# Side-chain chemistry of a minibinder against the RRM domain of Arabidopsis BRN1

An exposed β-sheet offers a binder little to grip. At this site on the RRM domain of the *Arabidopsis thaliana* RNA-binding protein BRN1, aromatic rings lie among lysines, an arginine and polar loops, so a partner must cover nonpolar surface while accommodating nearby charges. All structures and binding effects described here were computed, not measured.

Target sequence: VKLFVGQIPKHMSESQLLTLFQEFAVVDEVNIIKDKITRASRGCCFLLCPSREEADKLVNACHNKKTLPGANSLLQVKYADG

Starting binder, 80 residues: SNNSELAGLSSKERRRVIIRRIRRAIRRLEKYGGLPPAKMLRDILDSLDDEELQMALNFANSLVEDAIRQAEAAKAAKQG

The predicted pose of the binder on its target:
């Protein structure tokens, strides 16, 4: 189950984001969306969760609930799978 | 599902339709007061491959649904 996350700080690494989100649920992988040329973070990432139950925990805890240090707006956390 | 509209299109045509749909969702977010997520989506479009664009479209549509539900709930609460 894959989630789309927006409004993450552009300076945070995939490992830092993984550690942060693992406070709320089991997360297998974080993949930051990066500019194709510069490879700079675009402030969004995908999360991979092992189940819908774990993904729901993240959505409920984080979507419109938190603003991470260095970000300008509340986290956006939604299903990416359709 | 809008996936039936995409059947039979070339990769370039499919990408174009998905981007158009994301831009429409962005305009709807702006209408319902979702300015930060609308800007975020505008800023990342150039960075997404075709698979990521489809996921971004699903994400954008979910945000629009939230915005509409919140607007309708606010109206109902005032009338209840």
């Amino acid at each position: 189950v894959k989630l789309f996350v927006g409004q993450i700080p552009k300076h945070m690494s995939e490992s830092q984001l993984l550690t942060l989100f693992q406070e709320f649920a089991v997360v297998d992988e974080v993949n930051i969306i990066k500019d194709k040329i510069t490879r700079a973070s675009r402030g969004c990432c995908f999360l991979l969760c092992p189940s819908r139950e774990e993904a729901d925990k993240l959505v409920n805890a984080c979507h419109n609930k938190k603003t991470l240090p260095g970000a300008n707006s509340l986290l956006q956390v939604k299903y990416a799978d359709g | 599902s809008n996936n039936s509209e995409l059947a039979g299109l070339s990769s370039k045509e499919r990408r174009r339709v998905i981007i158009r749909r994301i831009r429409r969702a962005i305009r709807r977010l702006e209408k319902y007061g979702g300015l930060p997520p609308a800007k975020m989506l505008r800023d990342i479009l150039d960075s997404l491959d075709d698979e990521e664009l489809q996921m971004a479209l699903n994400f954008a549509n979910s945000l629009v649904e939230d915005a509409i539900r919140q607007a309708e709930a606010a109206k109902a609460a005032k009338q209840g």

In the starting model, binder helices 2 and 3 lay across target Phe4, Cys44 and Phe46. Each round applied script-chosen binder mutations to the parent, meaning the best design up to that point.

## Round 1: p.Asp49Ser and p.Ala56Pro

Here p.Asp49Ser and p.Ala56Pro were examined. Predicted binding was greatly diminished, and the parent was kept. Binder loop residue Asp49 had no stable target contact, while Ala56 in helix 3 grazed target Phe4. The variant could not be placed reliably. Proline lacks a backbone amide hydrogen and may have distorted the helix, although its effect was not isolated.

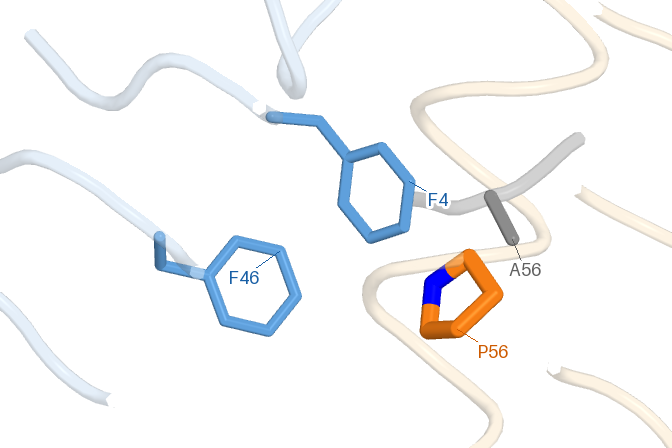
Binder p.Ala56Pro with target Phe4 and Phe46, showing the old side chain in gray, the new one in orange and target residues in blue. Dashes in these pictures mark polar contacts in a single prediction; some don't hold up in repeat predictions, and the text doesn't count them.

## Round 2: p.Phe59Trp and p.Gln70Asn

The consequence of p.Phe59Trp with p.Gln70Asn was weakened predicted binding, so neither was retained. In helix 3, binder Phe59 had rested against target Phe4, Gln76 and Lys78, whereas Gln70 only brushed target Asn64. No dependable binding mode emerged. The larger indole may have fitted poorly in the phenyl ring's place, but a contribution from binder Asn70 could not be excluded.

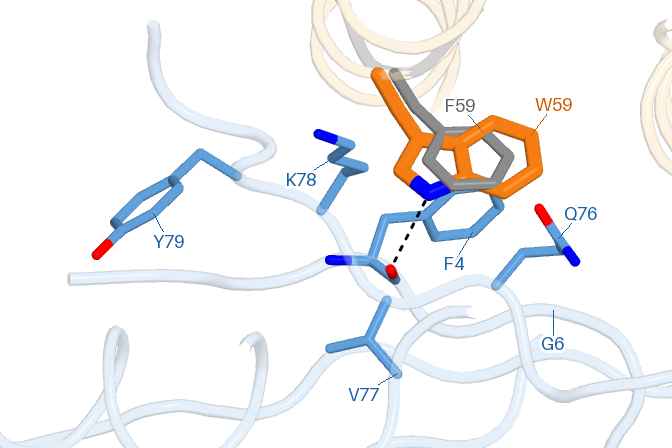
Binder p.Phe59Trp with target residues including Phe4, Gln76 and Lys78.

## Round 3: p.Pro36Val

Applied to this binder, p.Pro36Val was predicted to be roughly neutral, and the parent stood. Binder Pro36 in helix 2 had formed a backbone hydrogen bond with target Gln7; valine made only glancing contact with target Gln7 and Ser73. That bond therefore appeared to contribute little.

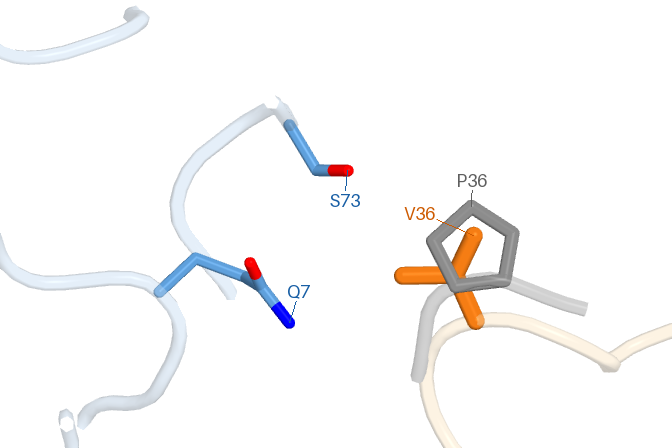
Binder p.Pro36Val with target Gln7 and Ser73.

## Round 4: p.Glu52Ile and p.Phe59Trp

This round examined p.Glu52Ile with p.Phe59Trp. Modelled binding fell sharply, and both were discarded. Binder Glu52 in helix 3 had lain against target Phe46, and binder Phe59 against target Phe4, Gln76 and Lys78. The variant's position was uncertain. A second loss involving tryptophan strengthened the suspicion of crowding at position 59, though each time another mutation accompanied it.

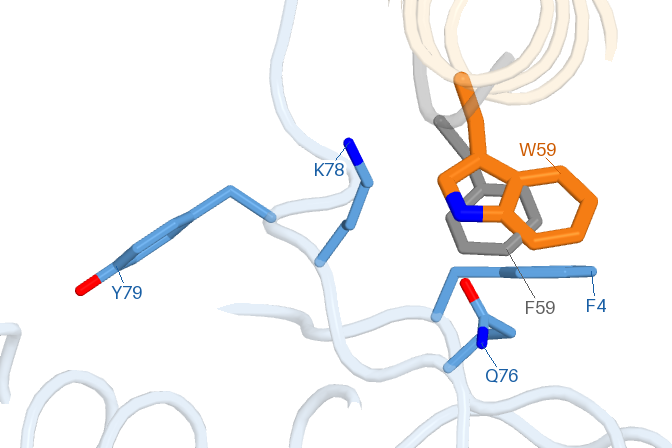
Binder p.Phe59Trp with target Phe4, Gln76, Lys78 and Tyr79.

## Round 5: p.Ile44Tyr and p.Ser47Trp

Combining p.Ile44Tyr and p.Ser47Trp resulted in much weaker predicted binding, leaving the parent in place. In helix 2, binder Ile44 had contacted target Phe4, Arg42 and Cys44, and binder Ser47 had hydrogen-bonded to that arginine. No trustworthy complex was obtained. Two bulky aromatics about a turn apart plausibly kept the helix from settling onto the target.

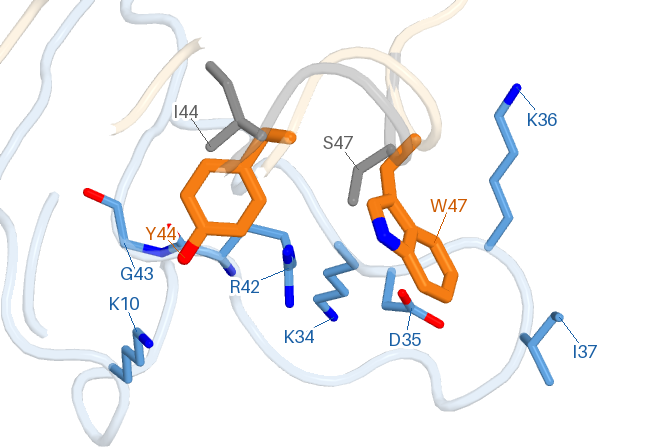
Binder p.Ile44Tyr and p.Ser47Trp, overlaid on the parent's pose, with target residues including Asp35, Lys36 and Arg42.

## Round 6: p.Ser11Pro and p.Met55Glu

Together, p.Ser11Pro and p.Met55Glu were predicted to benefit binding, and the variant became the parent. Binder Glu55 in helix 3 preserved methionine's packing against target Lys2, Phe46 and Ala80 and added a salt bridge to that lysine. Glutamate can pack through its methylene groups while presenting a terminal charge. Binder position 11 in helix 1 had no persistent contact before or after, making the salt bridge the likelier, though unproven, explanation.

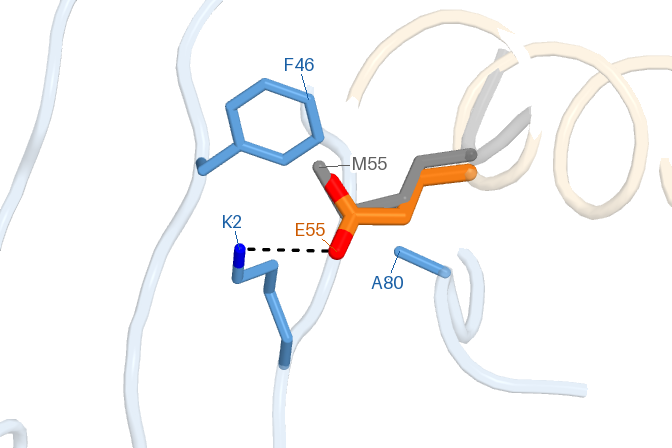
Binder p.Met55Glu with target Lys2, Phe46 and Ala80.

## Round 7: p.Glu55Ile and p.Ala56Trp

Here p.Glu55Ile and p.Ala56Trp were tested. Computed binding was severely diminished, and the pair was dropped. The variant had no well-defined placement. Isoleucine could not reproduce binder Glu55's salt bridge to target Lys2, and tryptophan may have overfilled the space where binder Ala56 approached target Phe4.

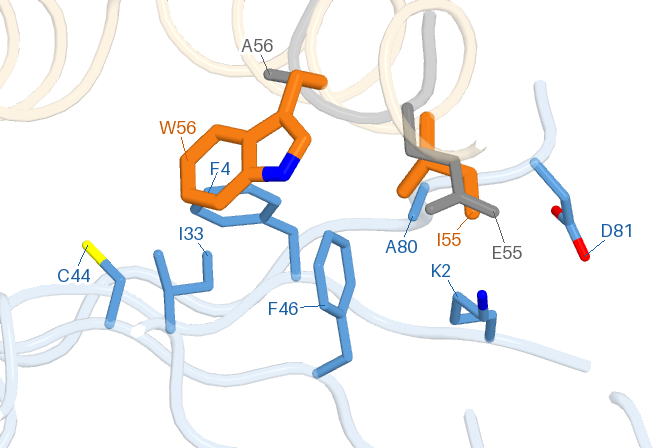
Binder p.Glu55Ile and p.Ala56Trp, overlaid on the parent's pose, with target residues including Lys2, Phe4 and Phe46.

## Round 8: p.Glu55Ala

The consequence of p.Glu55Ala was weakened predicted binding, so glutamate stayed. Alanine still met target Phe46 but lost the salt bridge to target Lys2 and the packing against target Lys2 and Ala80. This single mutation supported a role for the glutamate side chain, without separating its charge from its reach.

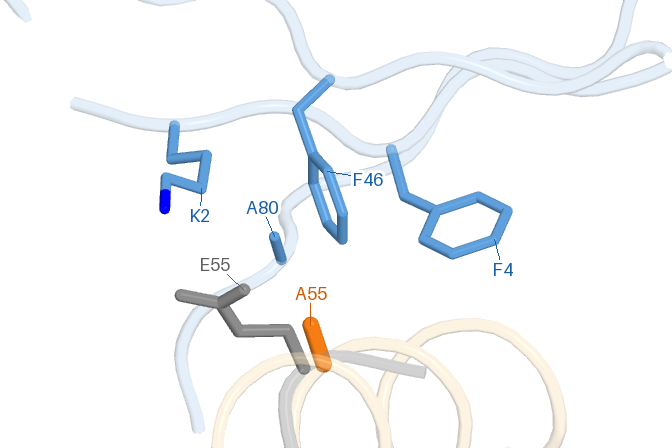
Binder p.Glu55Ala with target Lys2, Phe4, Phe46 and Ala80.

## Round 9: p.Met40Phe and p.Glu52Leu

Applied jointly, p.Met40Phe and p.Glu52Leu were predicted to be strongly detrimental and were not kept. Binder Met40 in helix 2 had nestled among target Gly6, Gln7, Cys44 and Gln76, while binder Glu52 contacted target Phe46. No reliable arrangement was found for the variant. A rigid ring may have been unable to follow the surface as flexible methionine did, although replacing the glutamate could also have mattered.

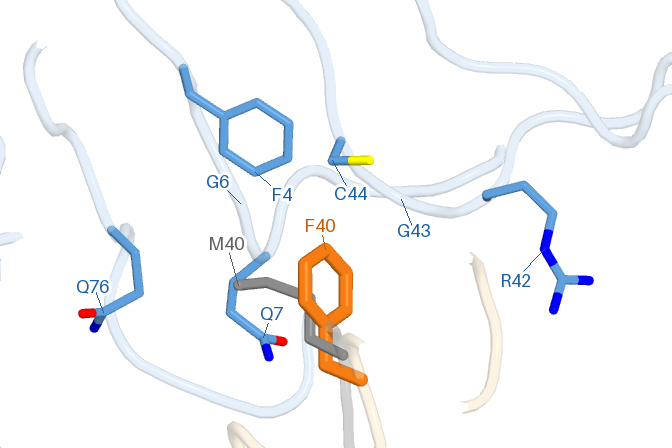
Binder p.Met40Phe with target residues including Gly6, Gln7, Cys44 and Gln76.

## Round 10: p.Glu55Ala and p.Asn58His

This round paired p.Glu55Ala with p.Asn58His. Predicted binding was diminished, and the parent was unchanged. Binder Ala55 touched target Phe46 and Ala80 but no longer engaged target Lys2. One turn along helix 3, histidine packed against target Ala80 and Asp81, without asparagine's hydrogen bond to the Ala80 backbone. Binder Ser47 also gained packing against target Arg42. Because alanine alone had already been unfavorable, histidine's own effect remained unclear; it did not rescue the loss.

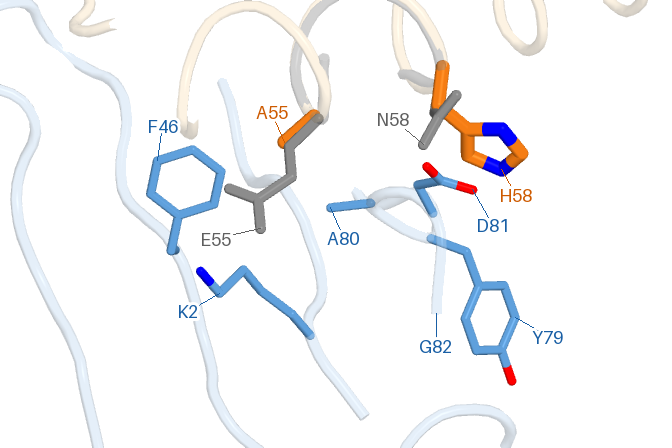
Binder p.Glu55Ala and p.Asn58His with target residues including Lys2, Phe46, Ala80 and Asp81.

## Round 11: p.Leu53Val and p.Ser62Ala

The result of p.Leu53Val with p.Ser62Ala was strengthened predicted binding, and both helix 3 mutations were carried forward. Binder position 53 had no stable target contact in either form. Binder Ala62 gave up serine's hydrogen bond to target Lys78 but still packed against it. Elsewhere, binder Ala56 gained packing against target Phe4, and binder Leu48 lost its packing against target Ile33. Alanine's helix preference or a subtle reseating of the helix might explain the gain, but neither mutation could be credited alone.

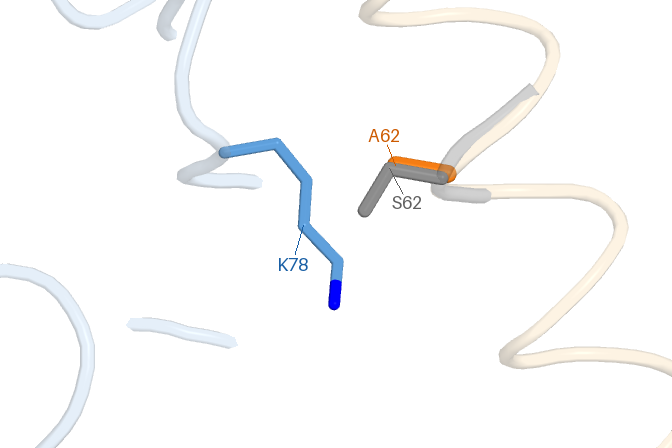
Binder p.Ser62Ala with target Lys78.

## Round 12: p.Met40Arg and p.Ile44Ala

In this parent, p.Met40Arg and p.Ile44Ala were predicted to be highly detrimental and were rejected. Binder Met40 and Ile44 had together covered target Phe4, Gly6, Gln7, Cys44 and Gln76. The binder now shifted: its Arg40 hydrogen-bonded to the backbone of target Thr38 and leaned on target Arg39, while its Ala44 merely skimmed target Lys36, Ile37 and Arg39. Binder Glu52 lost target Phe46, and binder Glu55 lost target Lys2. The nonpolar pair thus seemed to help position both helices.

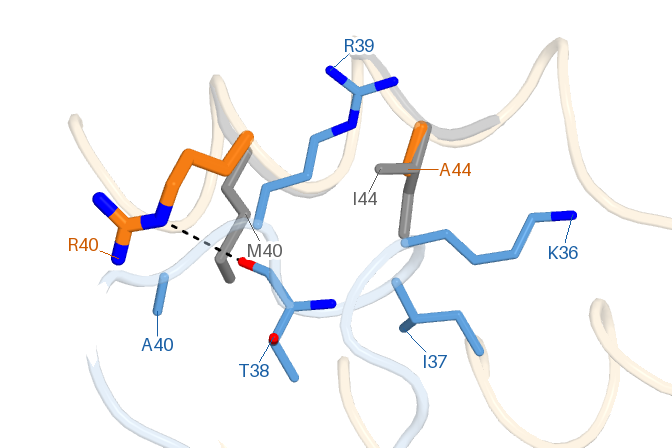
Binder p.Met40Arg and p.Ile44Ala, with the parent overlaid on the new pose, beside target Lys36, Ile37, Thr38, Arg39 and Ala40.

## Round 13: p.Gln70Tyr

Here p.Gln70Tyr was examined. Modelled binding was essentially unaffected, and glutamine was retained. Binder Gln70 in helix 3 had only marginal contact with target Asn64, and tyrosine found no lasting partner, consistent with a peripheral position.

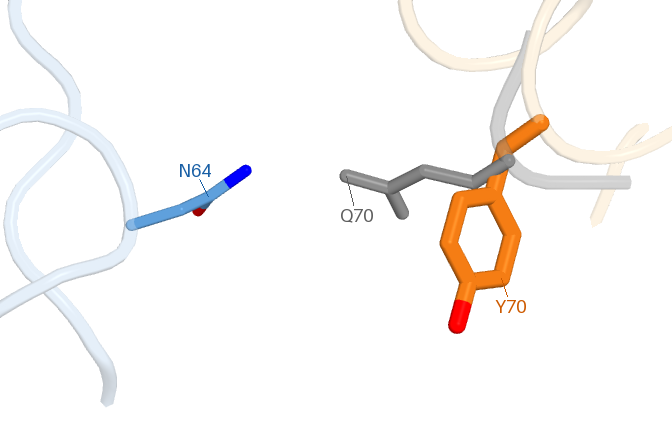
Binder p.Gln70Tyr with target Asn64.

## Round 14: p.Pro37Gln

The consequence of p.Pro37Gln was stronger predicted binding, and this variant became the parent. Binder Pro37 in helix 2 had scarcely reached target Gln7 and Gln76. Glutamine packed against the latter, and binder Ser47 gained packing against target Arg42. The gain belonged to this mutation, and may have reflected either the longer side chain or release of proline's backbone constraint.

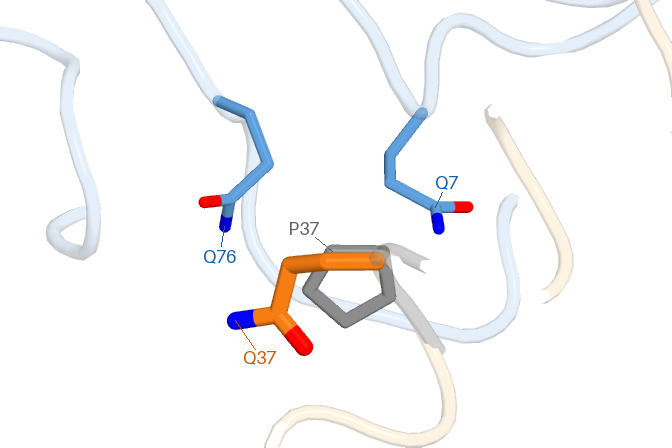
Binder p.Pro37Gln with target Gln7 and Gln76.

## Round 15: p.Ser4Glu

Applied to this binder, p.Ser4Glu was predicted to be about neutral and was not adopted. Neither side chain at this binder loop position engaged the target consistently, suggesting that negative charge added here offered little.

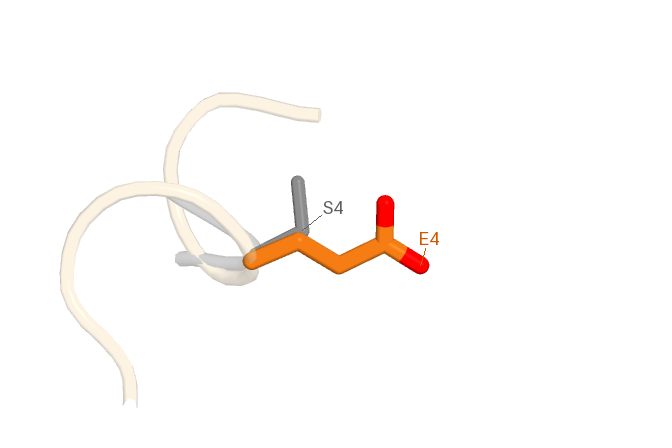
Binder p.Ser4Glu, with no target residue near enough to be drawn.

## Round 16: p.Asp43Gly and p.Phe59Lys

This round examined p.Asp43Gly with p.Phe59Lys. Predicted binding was greatly diminished, and the parent was kept. Binder Asp43 had made a backbone hydrogen bond with target Arg42, and binder Phe59 had spanned target Phe4, Gln76 and Lys78. The variant's binding mode was unresolved. Glycine may have loosened helix 2, while lysine removed an aromatic surface and could have repelled target Lys78.

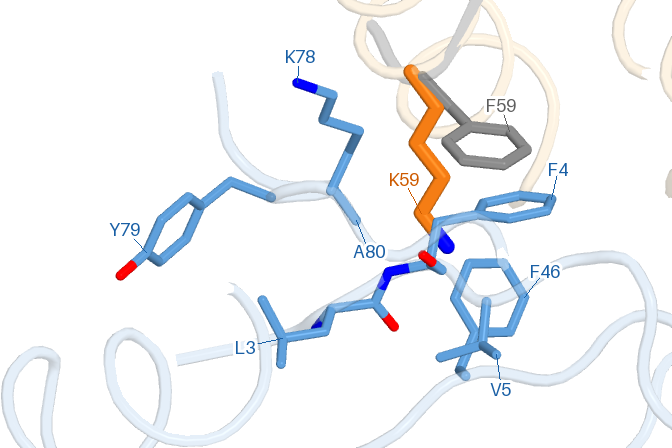
Binder p.Phe59Lys, overlaid on the parent's pose, with target residues including Phe4, Phe46 and Lys78.

## Combined mutations: p.Ser11Pro, p.Pro37Gln, p.Leu53Val, p.Met55Glu and p.Ser62Ala

The best design arose in round 14. Its predicted binding was far better than that of the starting binder, and its interface was modelled with confidence.

Final sequence: SNNSELAGLSPKERRRVIIRRIRRAIRRLEKYGGLPQAKMLRDILDSLDDEEVQEALNFANALVEDAIRQAEAAKAAKQG

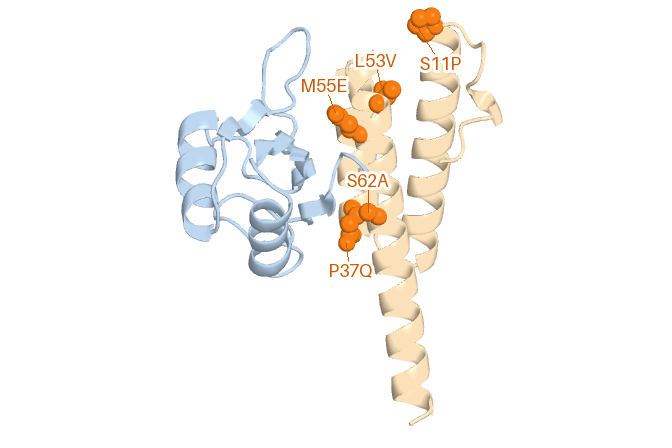
The whole final complex, with the target in pale blue, the binder in pale orange and side chains that differ from the start as orange spheres.

## What the predictions favored

The predictions favored a closely fitted nonpolar center: flexible binder Met40 over target Gly6 and Cys44, branched binder Ile44 and small Ala56 against target Phe4, and the phenyl ring of binder Phe59 among target Phe4, Gln76 and Lys78. These preferences were inferred from contacts and paired mutations, since none of the four was changed alone.

Around that center, single mutations favored glutamate over alanine at binder position 55, opposite target Lys2, and glutamine over proline at position 37, against target Gln76. Alanine sufficed at binder position 62. The final model also paired binder Asp46 and Ser47 with target Arg42, binder Glu52 with target Phe46, binder Asn58 with the backbone of target Ala80, and binder Asp66 with target His63 and Lys78, although their individual contributions were untested.

The predictions disfavored variants that put larger aromatics, positive charge or proline into the center, and those that shortened binder Glu55 to alanine. Overall, they favored preserving the central fit while surrounding it with acidic and polar side chains that reach specific partners on the target.